Designing a minibinder against a Sphingomonas DUF3617 protein

The target is a DUF3617 domain-containing protein from unclassified Sphingomonas.

Target sequence: MPRVPLFAALALPLAACGSGGPTVTATNASMAEVATKVADASAGGDMISPGRWEGTMTMHHMQMPDMDKVPPAARAQLERRMGAARPFVSCVTEEEIKAQHGFFTGEDADNKSCRYDHFTMAGGKIDAAMKCTMPTGAMTTAMTGTYSPDAYHMDMASKTEGNAAIGGMSISIDARRAGACRGTPDEH

Starting binder sequence: DDDVDFDDDDDDLVKDFYEIGLIVLEEVFKDSDDDEERERKKRELVEFIKPAKEIFKSIPKSSGGGIFSIFERLYELYDLFLKFLLKLIDSR

In silico complex, binder last:
């Protein structure tokens, strides 16, 4: 009597440890290609939930090539105050999530052109690097982080060349979904 | 009176920009008798800060491109402020 194969088959589907969510891998890809892959992979809708999000942004580093021109007292205050954690509140709507812009992707703009060196999204983790060209110079941006329906953490850093006062900037963002968006009809 | 009034709803980053701007002006003009130029530069700082209050209020709500859009907006605002500070310094 073959009872072992039937029990094994039933146990396997029920014992699946889901590390679900979309899986995307792209290299040397346009922003449109990545946005399409993310939209296709998230058709099940398992990235972040719509709602009222509360978080903090922390600047870890800002590289300013002309820092020696800034008076010492102002330079000290700039460094101290720019490093402070700053609270924010954001309302993420279902329409924004469905718009296929992707919460974790960007779009090209008229005055810049961007391409991902790599973009990976798997198991609630993101790792991406992007290079943009603009009339004023080049910019590279890296992002790594984690997400779930109710929380995310992102580390982001960029470097620029050209006519920018900032040579580079790095921040972290920590956020949690705290409830429904405010009840006013005109909040949008 | 050309000071900027802040209330509890104003973003702390904008307050920091204003205070840093005032420190720059104090240091640039500490050995100067040119009160008219100092006051002109202070008015320039006030005119930078007033519209910045509205821009900073919109950063968390400008999520059309998601997290990259938030980062790019923040980068742009810091870059604009630092360009402005360097202009204040260079004009003595």
């Amino acid at each position: 009597m073959p009872r072992v194969p039937l029990f094994a088959a039933l146990a396997l589907p029920l014992a699946a440890c889901g590390s679900g969510g979309p899986t995307v891998t792209a290299t040397n890809a346009s922003m449109a290609e990545v946005a399409t892959k993310v939209a296709d992979a998230s058709a099940g809708g398992d990235m972040i939930s719509p709602g009222r999000w509360e978080g903090t942004m922390t600047m870890h580093h800002m590289q300013m090539p002309d820092m020696d021109k800034v008076p010492p007292a102002a330079r000290a205050q700039l460094e101290r105050r720019m490093g402070a954690a700053r609270p924010f509140v954001s309302c993420v709507t279902e329409e924004e999530i469905k718009a296929q812009h992707g919460f974790f992707t960007g779009e090209d703009a008229d005055n810049k052109s961007c391409r991902y060196d790599h973009f990976t999204m798997a198991g609630g983790k993101i790792d991406a690097a992007m290079k943009c060209t603009m009339p004023t110079g080049a910019m590279t941006t890296a992002m790594t982080g984690t997400y779930s329906p109710d929380a995310y953490h992102m580390d982001m850093a960029s470097k620029t060349e050209g006519n920018a006062a900032i040579g580079g900037m790095s921040i972290s963002i920590d956020a949690r979904r705290a409830g429904a968006c405010r009840g006013t009809p005109d909040e949008h | 009176d050309d000071d900027v009034d802040f209330d509890d709803d104003d973003d702390d980053l904008v307050k920091d920009f204003y205070e840093i701007g005032l420190i720059v002006l104090e240091e640039v003009f500490k050995d100067s008798d040119d009160d008219e130029e100092r006051e002109r530069k202070k008015r320039e700082l006030v005119e930078f800060i007033k519209p910045a209050k509205e821009i900073f209020k919109s950063i968390p709500k400008s999520s059309g491109g998601g997290i990259f859009s938030i980062f790019e907006r923040l980068y742009e605002l810091y870059d604009l402020f630092l360009k402005f500070l360097l202009k204040l310094i260079d004009s003595r």

Every structure and binding outcome here is a computer prediction, not a laboratory measurement.

1. The first mutant changes the binder's S to K at position 63 and F to M at position 68. S63 has no stable partner, while F68 rests against target Y116, M130, T141, M143 and M156. Does the binder become less sticky? Prediction: No, equally sticky, so the starting design remains the current lead. K63 only grazes the target, and M68 keeps target M130, T141 and M143, apparently enough of this greasy patch.

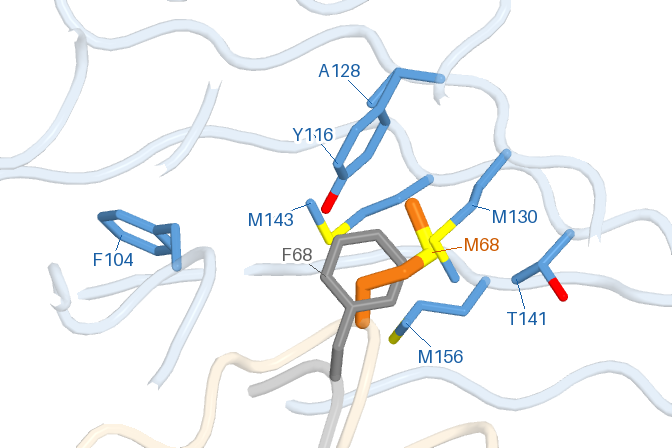
F to M at position 68 near target M130 and M143, with the old side chain gray, the new one orange and target residues blue. The close-ups each come from a single predicted structure, whose polar contacts are dashed; the text goes by what most predictions agree on, which may be fewer bonds.

2. Next come D to Y at position 12, D to W at position 16 and F to L at position 68. Binder D12 brushes target R86, D16 forms salt bridges with R81 and R86, and F68 covers the M130 patch. Is this mutant at least as good as the current lead? Prediction: No, it falls short. The binder shifts, Y12 meets target F88, W16 trades its salt bridges for packing, and L68 keeps only target M130. Lost charge pairing and thinner packing could both contribute.

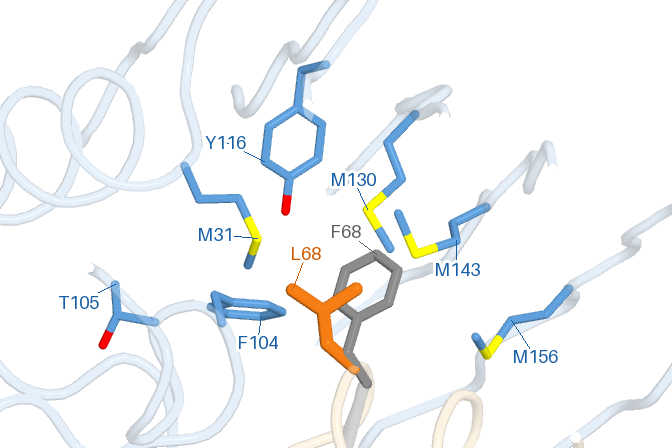
F to L at position 68, near target Y116, M130 and M143.

3. This mutant has P to A at position 60 and L to M at position 74. The backbone of P60 hydrogen-bonds to target S90, and L74 touches target M57. True or false: it outperforms the current lead? Prediction: False, they tie. A60 loses the hydrogen bond, which seems dispensable, and M74 preserves the hydrophobic contact with target M57.

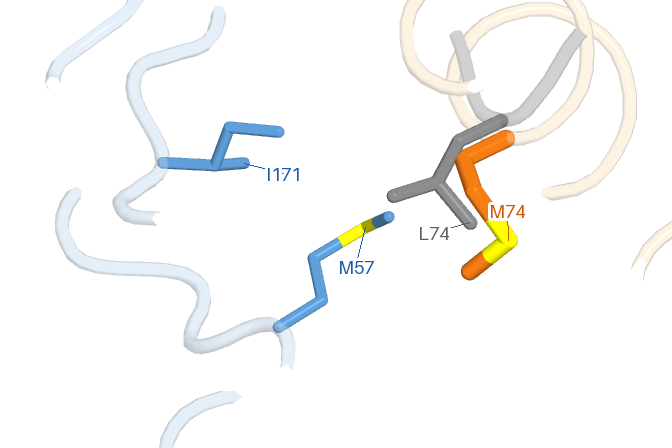
L to M at position 74, beside target M57 and I171.

4. The binder's third helix takes F to N at position 71, Y to I at position 78 and D to W at position 79. F71 lies on target strands around M156, Y78 touches target M59, M62 and M82, and D79 hydrogen-bonds to the target backbone at A165 and I166. Which binds more strongly, mutant or current lead? Prediction: Neither, they look equivalent. N71 makes no lasting contact, but the binder repositions, with I78 on target M169 and W79 on M64, T160 and G167 through M169. The new packing may offset the loss.

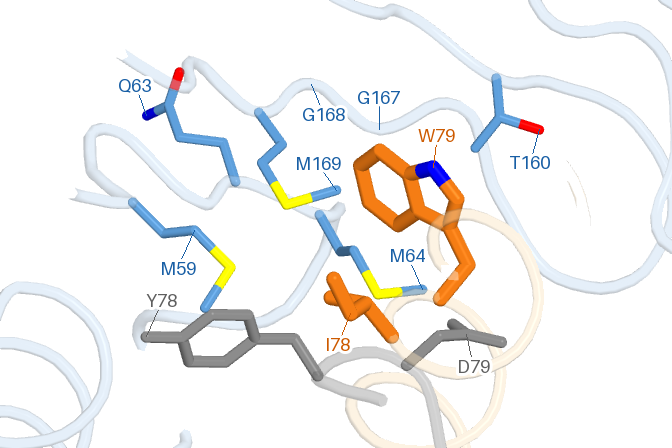
D to W at position 79 and Y to I at position 78, near target M64 and M169.

5. Now take I to L at position 20, L to I at position 86 and I to W at position 89. I20 meets target Q77, L78 and R81, L86 meets target D66, and I89 meets target V70 and P71. True or false: the mutant binds less tightly? Prediction: True, its hold is weaker. L20 keeps its partners, but I86 disengages and W89 retains only P71. Binder I23 and E27 also lose contacts, suggesting that this edge of the interface loosens.

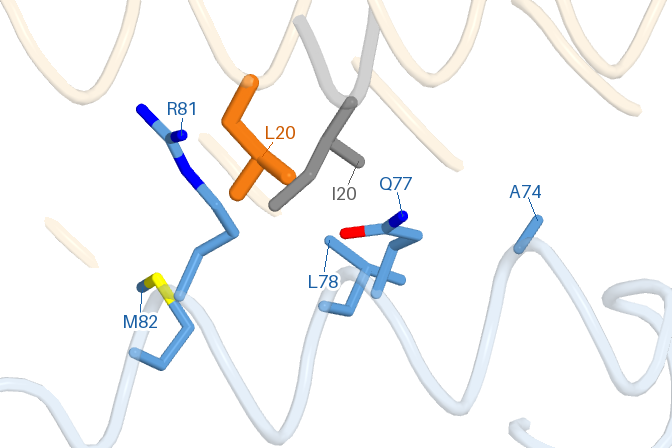
I to L at position 20, facing target Q77, L78 and R81.

6. The substitutions here are I to L at position 67 and F to H at position 71. I67 sits in a target pocket that includes F103, F104 and Y152, and F71 spans the strands around target M156. Does the pair hurt binding? Prediction: No, it is essentially unchanged. L67 keeps those three aromatic partners, and H71 still touches target T141, M156 and I171, so similar shapes probably suffice.

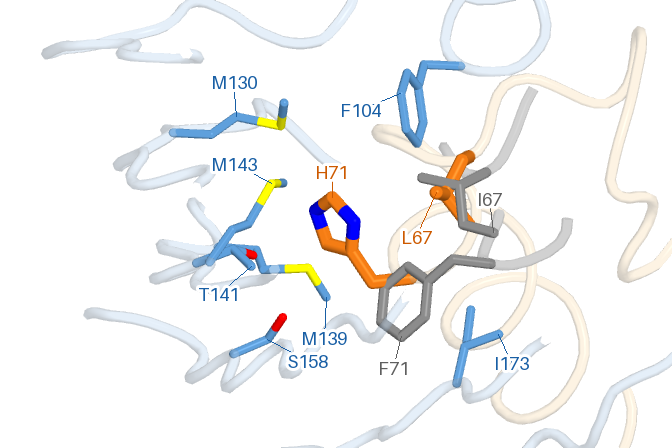
F to H at position 71 and I to L at position 67, near target F104 and T141.

7. Where the binder's third helix begins, this mutant has G to S at position 66 and I to P at position 67. G66 skims target F103, while I67 fills the aromatic pocket and shares a backbone hydrogen bond with F103. Does the binder become less sticky? Prediction: No, it gets stickier and becomes the current lead. S66 settles against F103, and P67 contacts target F103, F104, Y152 and M154. Proline cannot donate a backbone hydrogen bond, but its rigidity may steady the start of the helix. Either substitution could be responsible.

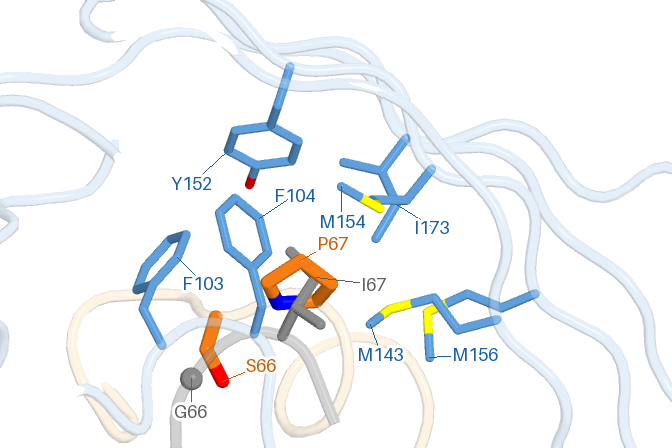
I to P at position 67 and G to S at position 66, by target F103, F104 and Y152.

8. Onto that design go D to W at position 16, L to R at position 86 and I to E at position 89. D16 pairs with target R81 and R86, while L86 and I89 line the target between D66 and P71. Does the mutant at least match the current lead? Prediction: No, it falls short. The binder shifts, with W16 on target M57, M82 and R86, and E89 on target K69. The binder's new R86 pairs with target D66, perhaps too little to repay the salt bridges lost at position 16.

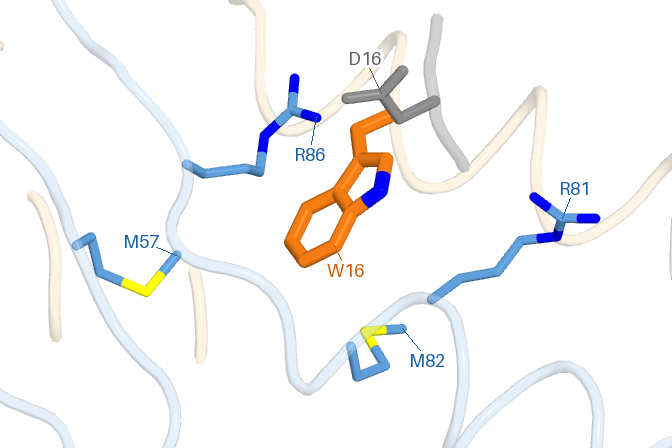
D to W at position 16 near target R81 and R86, with the old binder overlaid on the new pose.

9. Consider L to M at position 86 and I to R at position 89. L86 touches target D66 and K69, and I89 touches target V70 and P71. True or false: this mutant beats the current lead? Prediction: False, it is a tie. M86 stays on D66, and R89 hydrogen-bonds to the backbone of K69, plausibly an even exchange.

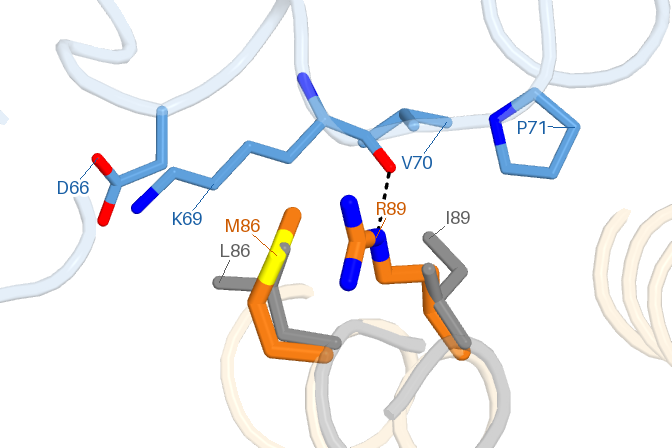
L to M at position 86 and I to R at position 89, along target D66 and K69.

10. This mutant combines F to Y at position 56, F to Y at position 71 and L to E at position 82. F56 touches target M57, F71 the strands around target M156, and L82 target M62, M64 and I166. Which ranks higher, mutant or current lead? Prediction: The mutant appears stronger, and all three substitutions carry forward. Y71 keeps its packing and adds hydrogen bonds to target S158 and the M169 backbone. Y56 stays on M57, while E82 keeps M64 but nears the like-charged target D66. The new hydrogen bonds are a plausible explanation, though no mutant isolates them.

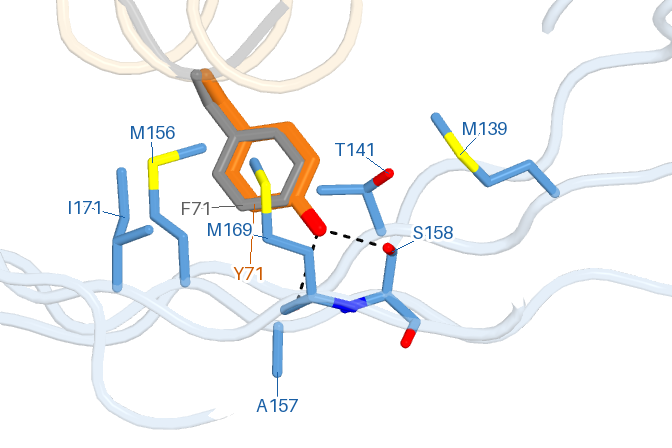
F to Y at position 71, among target M156, S158 and M169.

11. Next are E to Y at position 19 and Y to F at position 75. E19 forms a salt bridge with target R81, and Y75 touches target M139, I166 and M169, hydrogen-bonding to the I166 backbone. True or false: binding is looser than in the current lead? Prediction: False, it is roughly equal. Y19 disengages, but binder D12 picks up R81, possibly compensating. F75 keeps the packing, so the hydroxyl seems optional.

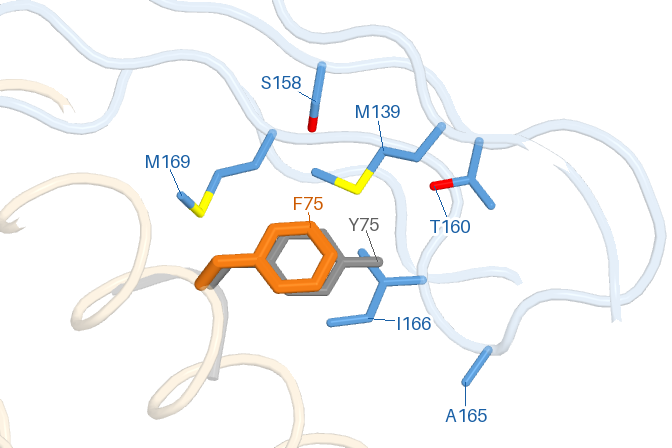
Y to F at position 75, near target M139, I166 and M169.

12. Here we have L to V at position 13, E to M at position 19 and P to A at position 67. L13 touches target R86, E19 pairs with target R81, and P67 occupies the aromatic pocket. Do these substitutions hurt binding? Prediction: Yes, they do. V13 keeps its partner, M19 has none, and A67 loses target F103, F104 and M143. Since mutant 11 tolerates losing E19, an underfilled pocket is the likelier cause.

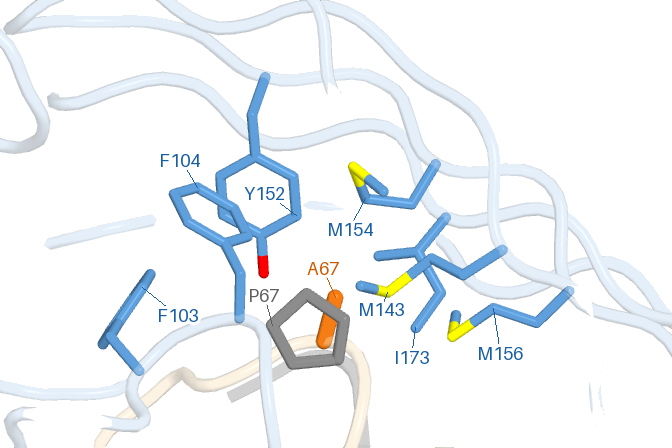
P to A at position 67, by target F103, F104 and M143.

13. Another mutant pairs P to L at position 67 with Y to R at position 75. P67 sits in the pocket, and Y75 holds target I166 through packing and a hydrogen bond. Is the binder less sticky? Prediction: Yes, less sticky. L67 touches the same pocket residues, while R75 lets go of I166. Losing proline's rigidity or placing a charge beside target M139 and M169 may be the cost.

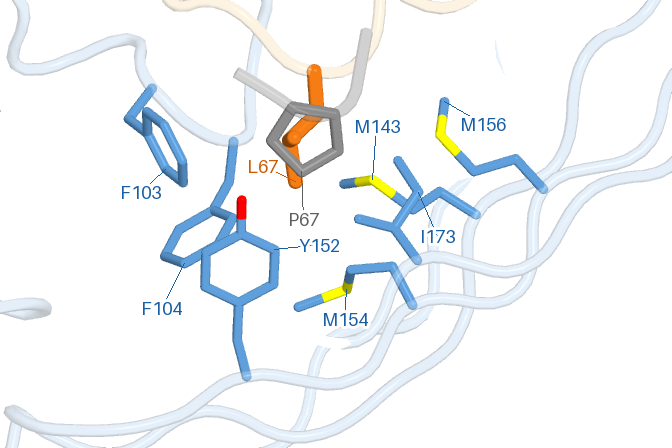
P to L at position 67, by target F103, Y152 and M154.

14. Now come F to L at position 68, Y to F at position 71 and L to F at position 74. F68 reaches from target F104 to M130, M143 and M156, Y71 bonds to target S158 and M169, and L74 touches target M57 and I171. Does this mutant clear the bar set by the current lead? Prediction: No, it falls short. L68 keeps only M130 and M156, F71 lacks the hydrogen bonds, and F74 swaps I171 for target R86. Reduced packing at position 68 echoes mutant 2, though all three may contribute.

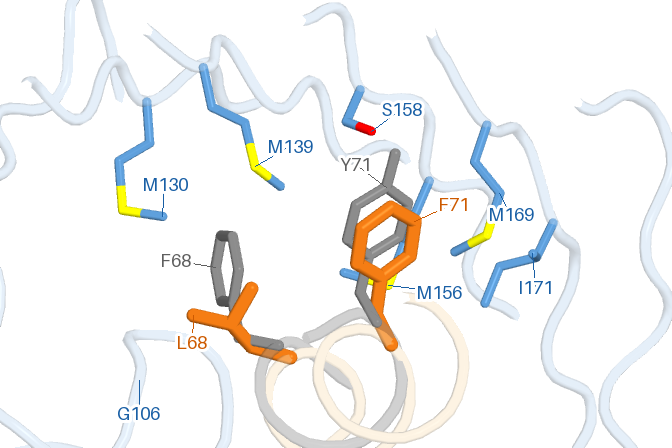
Y to F at position 71 and F to L at position 68, near target M130 and S158.

15. This mutant carries S to R at position 63, Y to F at position 71 and Y to Q at position 75. S63 hydrogen-bonds to target Q100 and E107, Y71 to target S158 and M169, and Y75 to target I166. True or false: it outperforms the current lead? Prediction: False, they tie. F71 loses its hydrogen bonds, but Q75 bonds to S158, and R63 to target G102, T105 and G106, which may make up the difference.

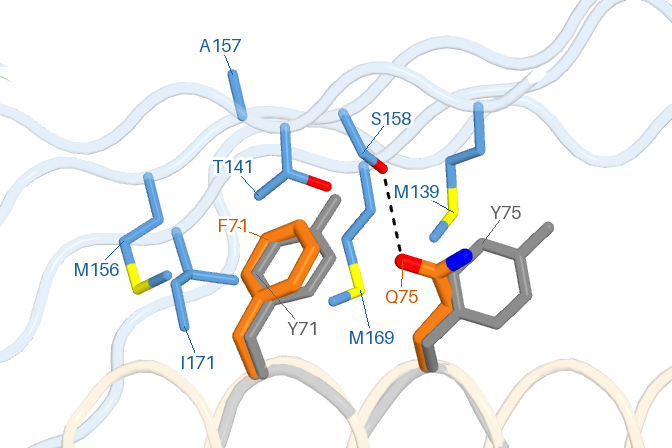
Y to F at position 71 and Y to Q at position 75, near target S158 and M169.

16. Take D to Y at position 9 and Y to R at position 78. D9 only brushes target H188, and Y78 lies against target M59 and M62. Which binds more strongly, mutant or current lead? Prediction: Neither, they look alike. Y9 finds target P87 and V89, while R78 touches target M62 and M169 and bonds to the Q63 backbone. Hydrogen bonds lost at binder S63 and Y75 may cancel these gains.

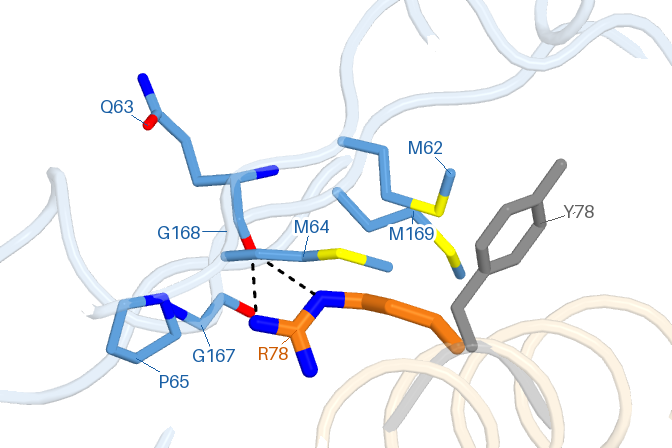
Y to R at position 78, near target M62, Q63 and M169.

17. The substitutions are S to A at position 63 and Y to F at position 75. S63 hydrogen-bonds to target Q100 and E107, and Y75 to target I166. True or false: the mutant binds less tightly? Prediction: False, binding is about equal. A63 keeps its backbone bond to Q100, and F75 nestles against target M139, T160, I166 and M169. Neither hydroxyl appears essential.

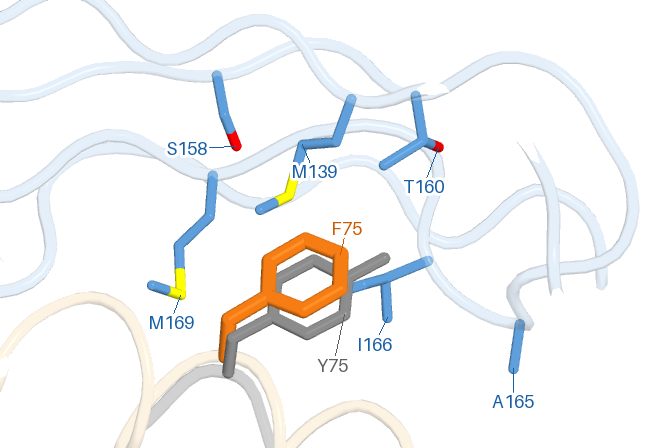
Y to F at position 75, beside target T160, I166 and M169.

18. This mutant has I to V at position 70 and F to Y at position 81. I70 contacts target M57, F88 and I173, while F81 hardly reaches target L78. Does binding suffer? Prediction: No, it is essentially unchanged. V70 loses F88 but keeps the other two, which seems sufficient, and Y81 stays on the fringe.

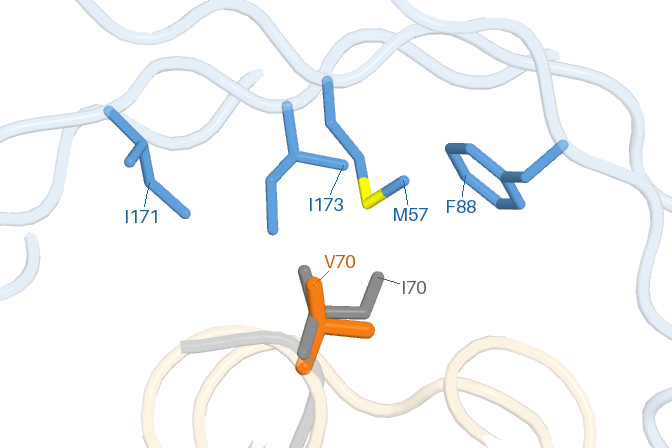
I to V at position 70, near target M57, F88 and I173.

The best predicted binder is mutant 10, which differs from the start by Y56, S66, P67, Y71 and E82.

Final sequence: DDDVDFDDDDDDLVKDFYEIGLIVLEEVFKDSDDDEERERKKRELVEFIKPAKEIYKSIPKSSGGSPFSIYERLYELYDLFEKFLLKLIDSR

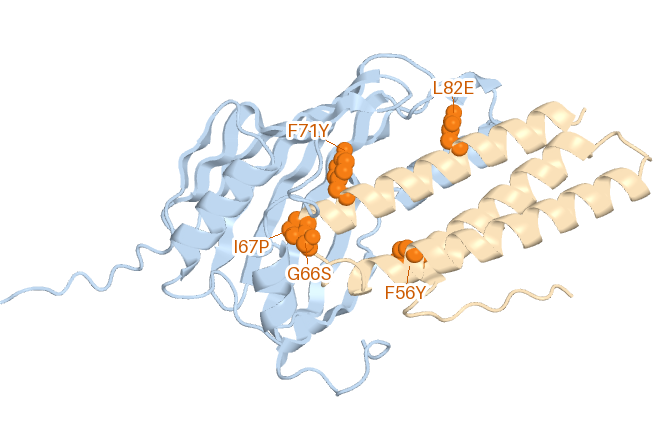
The final complex, with the target pale blue, the binder pale orange and side chains that differ from the start as orange spheres.

So what does this target want? The predictions favor a binder helix that lays hydrophobic side chains across the target's methionine-rich strands. They prefer proline at position 67, preceded by serine, in the aromatic pocket, and phenylalanine at 68, where methionine also appears tolerable. At 71 they lean toward tyrosine, which both packs and hydrogen-bonds, although other residues tie when accompanied by further substitutions. Positions 70 and 74 accept modest hydrophobic swaps, 75 does as well with phenylalanine as with tyrosine, and 63 and 78 are permissive. On the first helix, the predictions favor an acidic residue at 16, facing target R81 and R86.

The substitutions to avoid are those found in weaker predicted binders, especially tryptophan at 16, leucine at 68, and alanine or leucine in place of P67. Arginine at 75 and changes that loosen the edge at 86 and 89 also deserve caution. Every mutant combines substitutions, so each of these preferences is an inference.